A minibinder meets a protein-disulfide reductase

The starting design is a 79-residue minibinder that lays its third helix across a protein-disulfide reductase from Panagrolaimidae. All structures and binding changes here are computed by a model, not measured.

Target sequence: MASLFTDIPLKRNGGGAATAEDLKGKMVALYFSAHWCPPCREFTPKLKKFYEEAVNAGLEIVFISWDNTAKDQEAYLNKAHGNWLYIPHGDAGIEKLNKKYNMRGVPWLVLLNNDGSKAINDVVDDVEDLTVKDALKKWADKVV

Starting design: NEDDDEDDDPETVARRREILRKLRRYMEEVDPDEFTAEDRALFDEVEANLGKRRLFRRFKRILYLKLAQAKSPALAYLQ

The predicted pose of the binder on its target:
């Protein structure tokens, strides 16, 4: 996991520790989203509610913004996002991850196992349709 | 696959078919270079599986991003 973010800066929404070391031992969901996107604005509160429970069970989220400006990213984070990690607007890591996971849509949620070697692309429907417990179980079984 | 096994009712299927027809016509008439063979294959898969709710939701997310990047008025069809 830390190798995936080696040259990619991370910040935590709401402040606090934000290093690749914070991802150690966790499943990580890469959340591709933008404030200009009405389906994203509908999904983000659902993901926030999901995260409030899932973070205690070893899930971290990294927001990868498709917003056009840093100001738009900041407004979206402040208005709607949970206290998860994000890549600052303008960093080359955003496009690197878009390309690596062949991003075709928004909202999009790629689930990574502990070392980032396996991925479920994508799990938006699991967040919408399953309990946190059932989703985490399903994901752990798939990425072992 | 539990995610793709649900079939929605005929009225929902009919609404999805109309959305698909509008989008396909738009794509072919306004900007055919924006819609690849891969996109056309996705349209065909969705048309054959209009009852599958999760497939249609994923299709909309893919089309939403593509149309938004193009700043297309066809975004209105995805409501």
């Amino acid at each position: 996991m830390a190798s995936l973010f080696t040259d990619i800066p991370l910040k935590r929404n709401g402040g606090g520790a934000a290093t690749a070391e914070d991802l150690k031992g966790k499943m990580v969901a890469l959340y591709f989203s933008a404030h200009w996107c009405p389906p994203c604005r509908e999904f983000t509160p659902k993901l926030k509610k999901f995260y409030e429970e899932a973070v205690n069970a070893g899930l971290e989220i990294v927001f990868i913004s498709w917003d056009n400006t840093a100001k738009d990213q900041e407004a979206y984070l402040n208005k709607a996002h949970g206290n998860w990690l994000y890549i600052p607007h303008g960093d080359a890591g955003i496009e690197k991850l878009n390309k690596k996971y062949n991003m075709r849509g928004v909202p999009w949620l790629v689930l990574l196992n502990n070392d980032g070697s396996k991925a479920i692309n994508d799990v938006v429907d699991d967040v919408e349709d399953l309990t946190v417990k059932d989703a985490l179980k399903k994901w752990a079984d798939k990425v072992v | 696959n539990e995610d793709d096994d649900e079939d929605d009712d005929p009225e929902t299927v009919a609404r999805r078919r109309e959305i698909l027809r509008k989008l396909r016509r738009y794509m072919e008439e306004v900007d055919p270079d924006e819609f690849t063979a891969e996109d056309r294959a996705l349209f065909d898969e969705v048309e054959a599986n209009l009852g599958k709710r999760r497939l249609f939701r994923r299709f909309k997310r893919i089309l939403y991003l593509k149309l938004a990047q193009a700043k297309s008025p066809a975004l209105a069809y995805l409501q």

The binder's Tyr64, Leu65 and Ala68 cover the target's Trp36–Pro39 and Arg104–Val106 stretches, while its Arg54, Arg57, Arg58 and Arg61 face acidic target residues between Asp122 and Asp129. Each variant mutates the working design, the best binder so far.

Q: Binder Arg58 and Arg61 both touch target Trp108 and form salt bridges with Asp122. Does Arg58→Phe + Arg61→Ile improve recognition?

A: No, predicted recognition worsens sharply, with no reliable binding pose. Losing two positive charges beside acidic residues is a plausible cause.

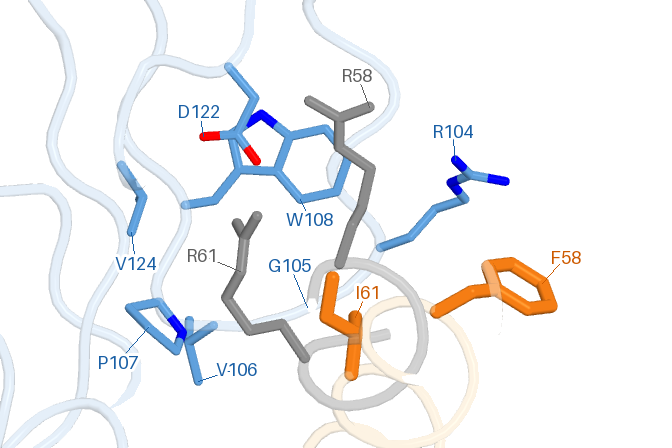
Arg58→Phe + Arg61→Ile near target Trp108 and Asp122, with old side chains gray, new ones orange and target residues blue. Here and below, any dashes link polar atoms that lie close in one sampled model; the text counts only contacts that most of the models share.

Q: Binder Arg54 pairs with target Asp126 and Asp129, and Leu65 rests against target Trp66 and Val106. Is Arg54→Lys + Leu65→Asp worth pursuing?

A: No, it is predicted to bind far worse, and its placement is uncertain. Lysine keeps its site's charge, but burying aspartate is probably costly.

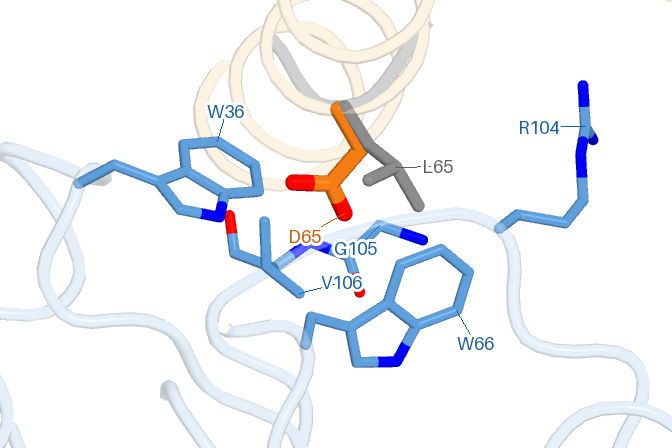
Leu65→Asp, overlaid on the earlier pose, near target Trp66 and Val106.

Q: Binder Glu2 has no stable contact, while Arg61 bridges target Asp122 and Asp125 and hydrogen-bonds to Pro107's backbone. Is Glu2→Asp + Arg61→Ile a help, a hindrance or neither?

A: A major predicted hindrance, leaving no dependable pose. The mutation at position 2 is mild, so suspicion falls on isoleucine, which cannot make arginine's polar bonds.

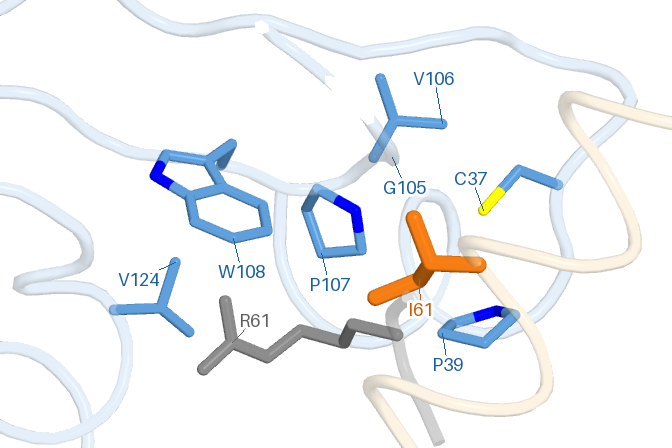
Arg61→Ile near target Val106, Pro107 and Trp108.

Q: Binder Arg53 has no consistent partner, and Leu65 lies against target Trp66 and Arg104–Val106. Is binding impaired by Arg53→His + Leu65→Ile?

A: Yes, predicted binding is badly impaired, without a trustworthy pose. Isoleucine's branching near the backbone may fit poorly, though histidine could also contribute.

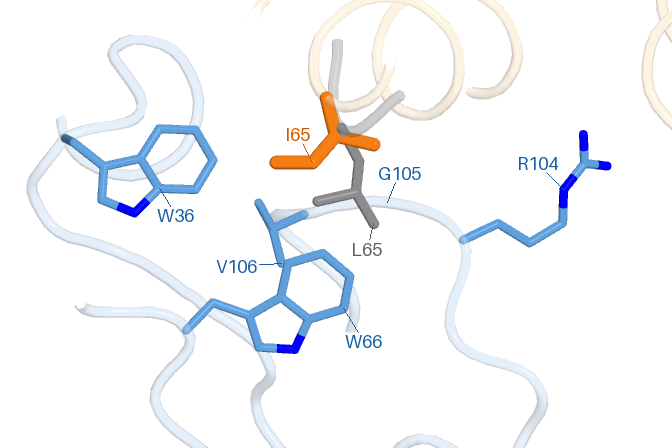
Leu65→Ile near target Trp66 and Gly105.

Q: Binder Arg58 and Arg61 pair with target Asp122, while Tyr64 covers target Trp36–Pro39. Does Arg58→Tyr + Arg61→Leu + Tyr64→Phe improve recognition?

A: No, computed recognition falls steeply and no clear pose emerges. Again, neutral replacements may leave the acidic patch short of partners.

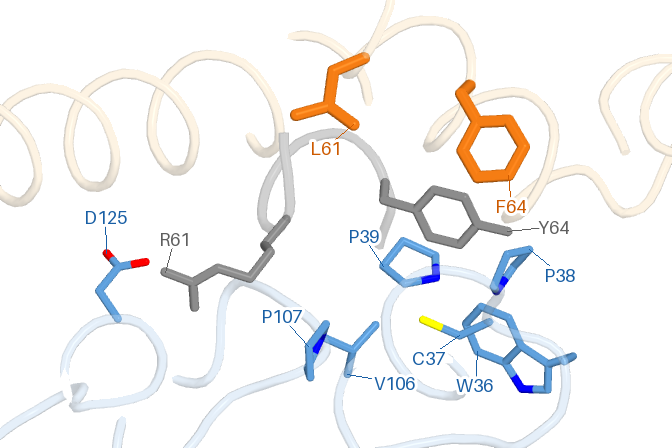
Arg61→Leu + Tyr64→Phe, overlaid on the earlier pose, near target Pro39 and Asp125.

Q: Binder Asp39 pairs with target Arg104, Arg58 with target Asp122, and Ile62 touches target Arg104 and Trp108. Is Asp39→Asn + Arg58→Lys + Ile62→Val worth pursuing?

A: No, it is expected to bind worse. Lys58 and Val62 still touch Trp108, but both salt bridges disappear, which may explain the decline.

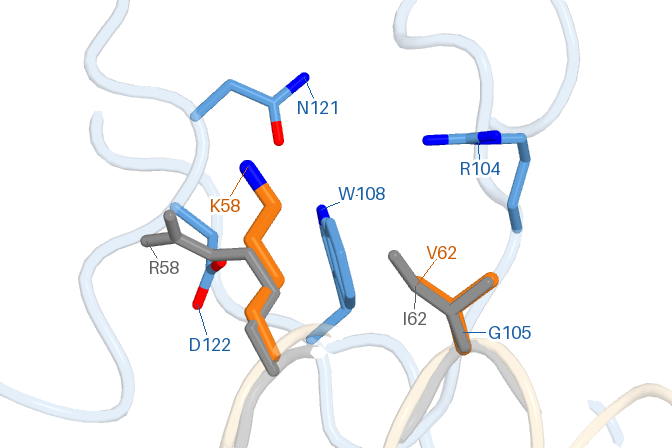
Arg58→Lys + Ile62→Val near target Arg104, Trp108 and Asp122.

Q: Binder Leu42 grazes target Arg104, Ile62 meets target Arg104 and Trp108, and Ala68 sits on target Trp36. What is the verdict on Leu42→Arg + Ile62→Val + Ala68→Gly?

A: A predicted help, and all three mutations enter the working design. The new residues make little contact themselves. Elsewhere, binder Arg57, Leu75 and Gln79 gain contacts with target Glu128, Trp36 and Arg41, respectively, although salt bridges to target Arg104 and Asp126 go. Smaller side chains may let the binder settle differently.

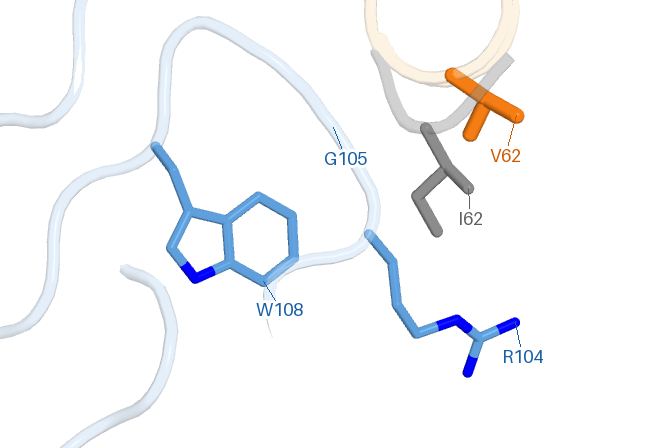
Ile62→Val near target Arg104, Gly105 and Trp108.

Q: Binder Arg58 now pairs with target Asp125, and Leu75 leans on target Trp36. Is binding impaired by Arg58→Glu + Leu75→Trp?

A: Yes, severely in the model, which finds no convincing pose. Glutamate may repel Asp125, and tryptophan may crowd Trp36.

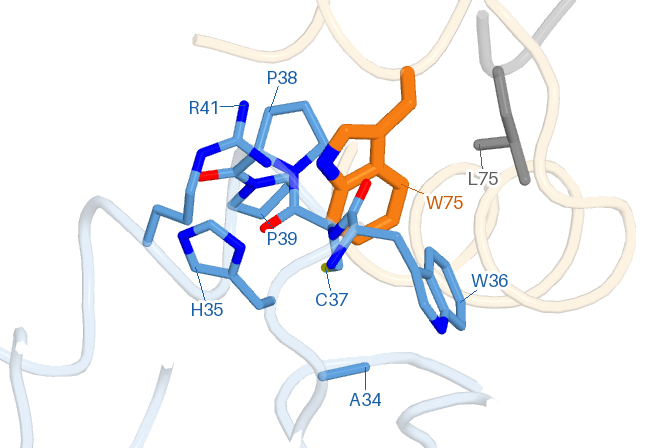
Leu75→Trp, overlaid on the earlier pose, near target Trp36 and Arg41.

Q: Binder Tyr64 covers target Pro38 and Pro39, and Leu65 nestles against target Trp66 and Val106. Does Tyr64→Val + Leu65→Gly improve recognition?

A: No, predicted recognition worsens. Val64 reaches target Cys37 and Pro39, but Gly65 only skims the surface, and binder Gln79 loses its hydrogen bond to target Arg41. Reduced nonpolar packing is a likely reason.

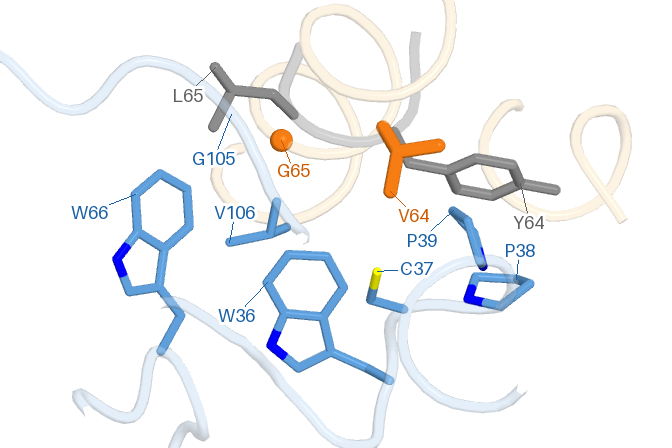
Tyr64→Val + Leu65→Gly near target Pro39 and Trp66.

Q: Binder Lys60 hardly reaches target Pro39 and Glu42, while Tyr64 lies over target Pro38 and Pro39. Is Lys60→Arg + Tyr64→Phe worth pursuing?

A: Yes, it is predicted to bind better and becomes the working design. Arg60 presses against Pro39 and forms a salt bridge with Glu42, Phe64 still covers both prolines, and binder Lys71 gains a hydrogen bond to target Asn68. Arginine's longer reach may help and tyrosine's hydroxyl seems dispensable, but their effects cannot be separated.

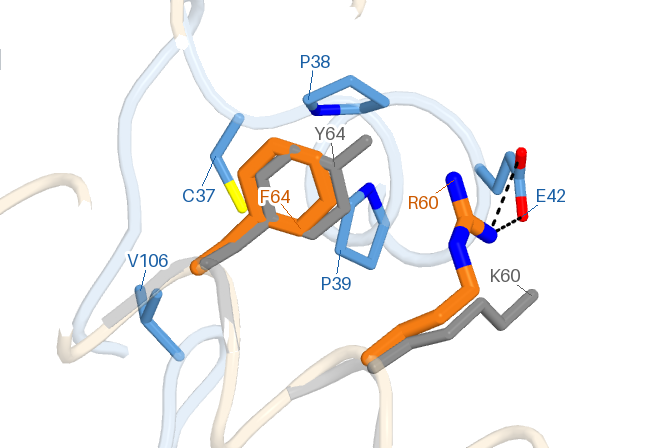
Lys60→Arg + Tyr64→Phe near target Pro38, Pro39 and Glu42.

Q: Binder Arg53, Arg60 and Arg61 now pair with target Asp129, Glu42 and Asp122, respectively. Does Arg53→Leu + Arg60→Met + Arg61→Lys help, hinder or do neither?

A: It greatly hinders modelled binding, leaving the pose unresolved. Two charges vanish, and lysine probably cannot reproduce arginine's spread of hydrogen bonds.

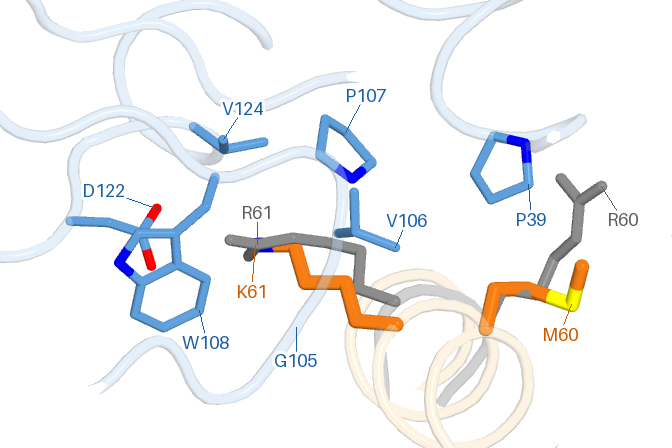
Arg60→Met + Arg61→Lys, overlaid on the earlier pose, near target Pro39 and Asp122.

Q: Binder Arg53 pairs with target Asp129, and Leu75 touches target Trp36. Is binding impaired by Arg53→Lys + Leu75→Asp?

A: Yes, predicted binding drops sharply. Lys53 keeps the salt bridge, but Asp75 scarcely meets Trp36, and binder Lys71 and Gln79 lose their hydrogen bonds. A carboxylate probably suits that aromatic surface poorly.

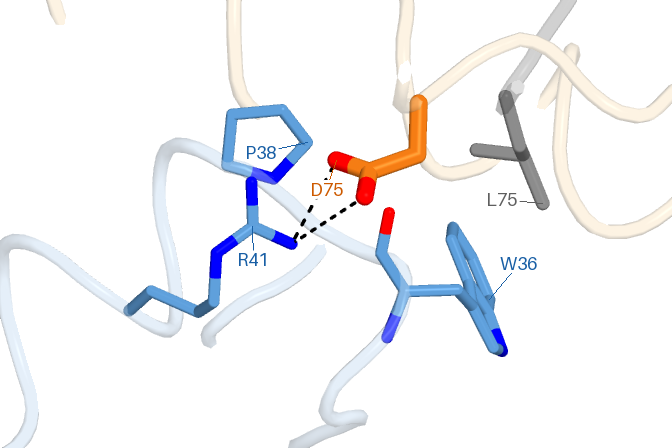
Leu75→Asp near target Trp36 and Arg41, with the old binder overlaid on the new pose.

Q: Binder Arg53, Arg61 and Lys71 make polar contacts with target Asp129, Asp122 and Asn68, respectively. Does Arg53→Phe + Arg61→Trp + Lys71→Ala improve recognition?

A: No, computed recognition is far worse, with no credible pose. None of the replacements is charged, and tryptophan may be too bulky for its site.

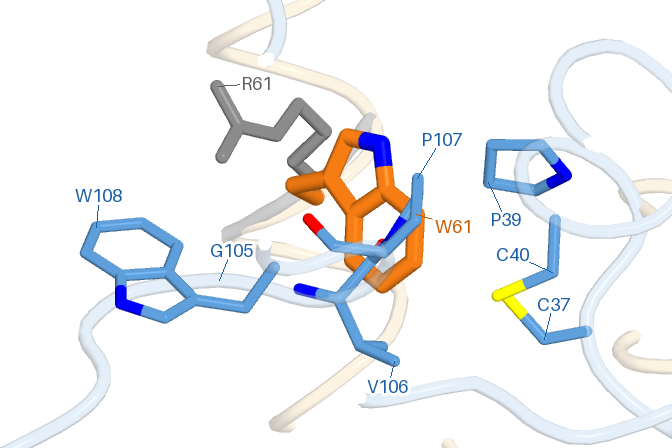
Arg61→Trp, overlaid on the earlier pose, near target Pro107 and Trp108.

Q: Binder Arg61 lies along target Gly105–Trp108, Val62 brushes target Arg104, and Phe64 covers target Pro38 and Pro39. Is Arg61→Phe + Val62→Leu + Phe64→Tyr worth pursuing?

A: No, it is predicted to bind far worse and cannot be placed reliably. Tyrosine was accommodated earlier, so lost polar bonds at 61 or crowding at 62 seem likelier causes.

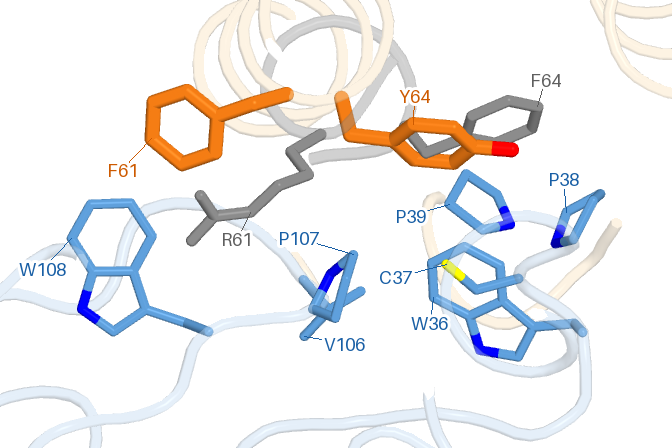
Arg61→Phe + Phe64→Tyr near target Pro39 and Pro107.

Q: Binder Gly68 grazes target Trp36, while Leu75 rests against it. What is the verdict on Gly68→Leu + Leu75→Phe?

A: A large predicted hindrance, with no settled pose. Two bigger side chains may leave too little room for the tryptophan.

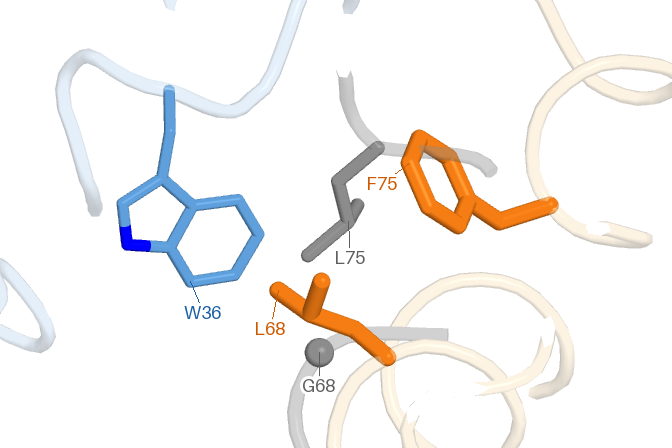
Gly68→Leu + Leu75→Phe near target Trp36.

Q: Binder Leu65 touches target Trp66, Leu75 touches target Trp36, and Gln79 hydrogen-bonds to target Arg41 and Trp36's backbone. Is binding impaired by Leu65→Met + Leu75→Ala + Gln79→Glu?

A: Yes, heavily, in the prediction. Met65 adds contacts with target Met103 and Val106, and binder Ala76 engages Trp36 and Arg41, but Ala75 leaves Trp36 and Glu79 has no lasting partner. Those losses may outweigh the gains.

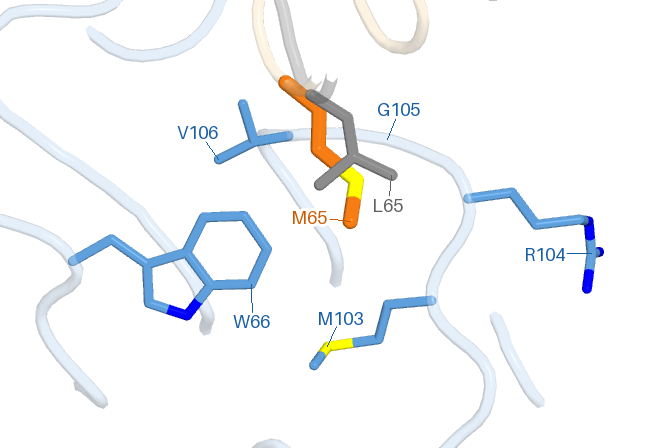
Leu65→Met near target Trp66, Met103 and Val106.

Q: Binder Arg58 and Arg60 pair with target Asp125 and Glu42, respectively, and Leu75 meets target Trp36. Does Arg58→His + Arg60→Gln + Leu75→Val improve recognition?

A: No, predicted recognition worsens greatly. His58 hydrogen-bonds to Asp125 and Val75 still meets Trp36, but Gln60 only brushes target Pro39. Losing both salt bridges, plus hydrogen bonds to target Asn68 and Arg41, probably matters.

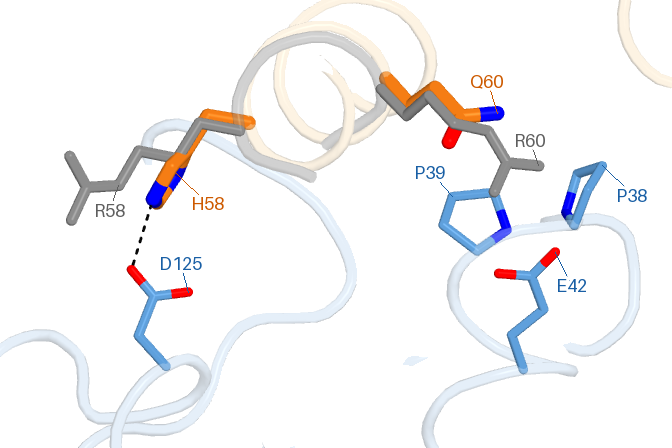
Arg58→His + Arg60→Gln near target Glu42 and Asp125.

Q: Binder Arg15 just reaches target Glu42, while Arg57 bridges target Asp125, Glu128 and Asp129. Is Arg15→Gln + Arg57→Phe worth pursuing?

A: No, it is expected to bind far worse. Gln15 makes no stable contact, and Phe57 lies against target Pro39, Pro107, Val124 and Glu128. That packing apparently cannot replace the salt bridges.

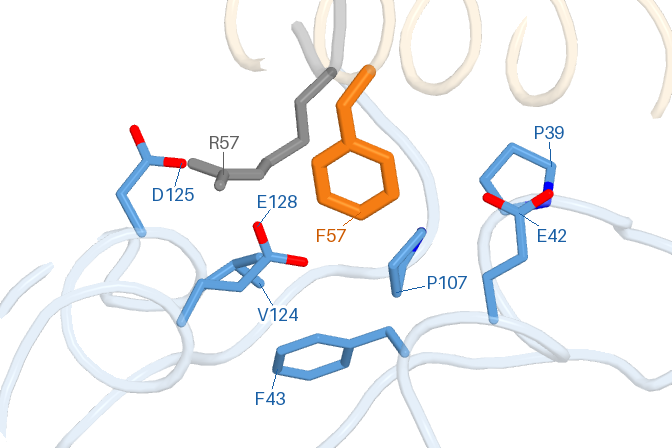
Arg57→Phe near target Pro39, Val124 and Glu128.

The best design overall carries Leu42→Arg + Lys60→Arg + Ile62→Val + Tyr64→Phe + Ala68→Gly. It is predicted to bind far better than the start, with a confidently modelled interface.

Final design: NEDDDEDDDPETVARRREILRKLRRYMEEVDPDEFTAEDRARFDEVEANLGKRRLFRRFRRVLFLKLGQAKSPALAYLQ

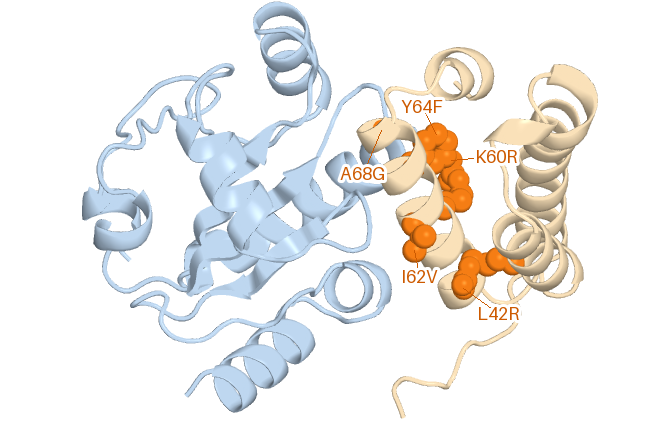
The final complex, with the target pale blue, the binder pale orange and mutated side chains as orange spheres.

The predictions favor a helix rich in arginine, with binder positions 53, 54, 57 and 58 facing the target's Asp125, Glu128 and Asp129, and position 60 reaching its Glu42. Binder Arg61 combines packing, hydrogen bonds to the target backbone and a salt bridge to target Asp122. Every variant replacing it fares far worse, though each carries other mutations too.

They also favor well-fitted nonpolar side chains: an aromatic ring at 64 over target Pro38 and Pro39, leucine at 65 against target Trp66, and leucine at 75 against target Trp36. Binder Lys71 and Gln79 add hydrogen bonds, while positions 62 and 68 stay small. The predictions argue against stripping positive charge from the helix, placing acids at 58, 65 or 75, and adding bulk around target Trp36.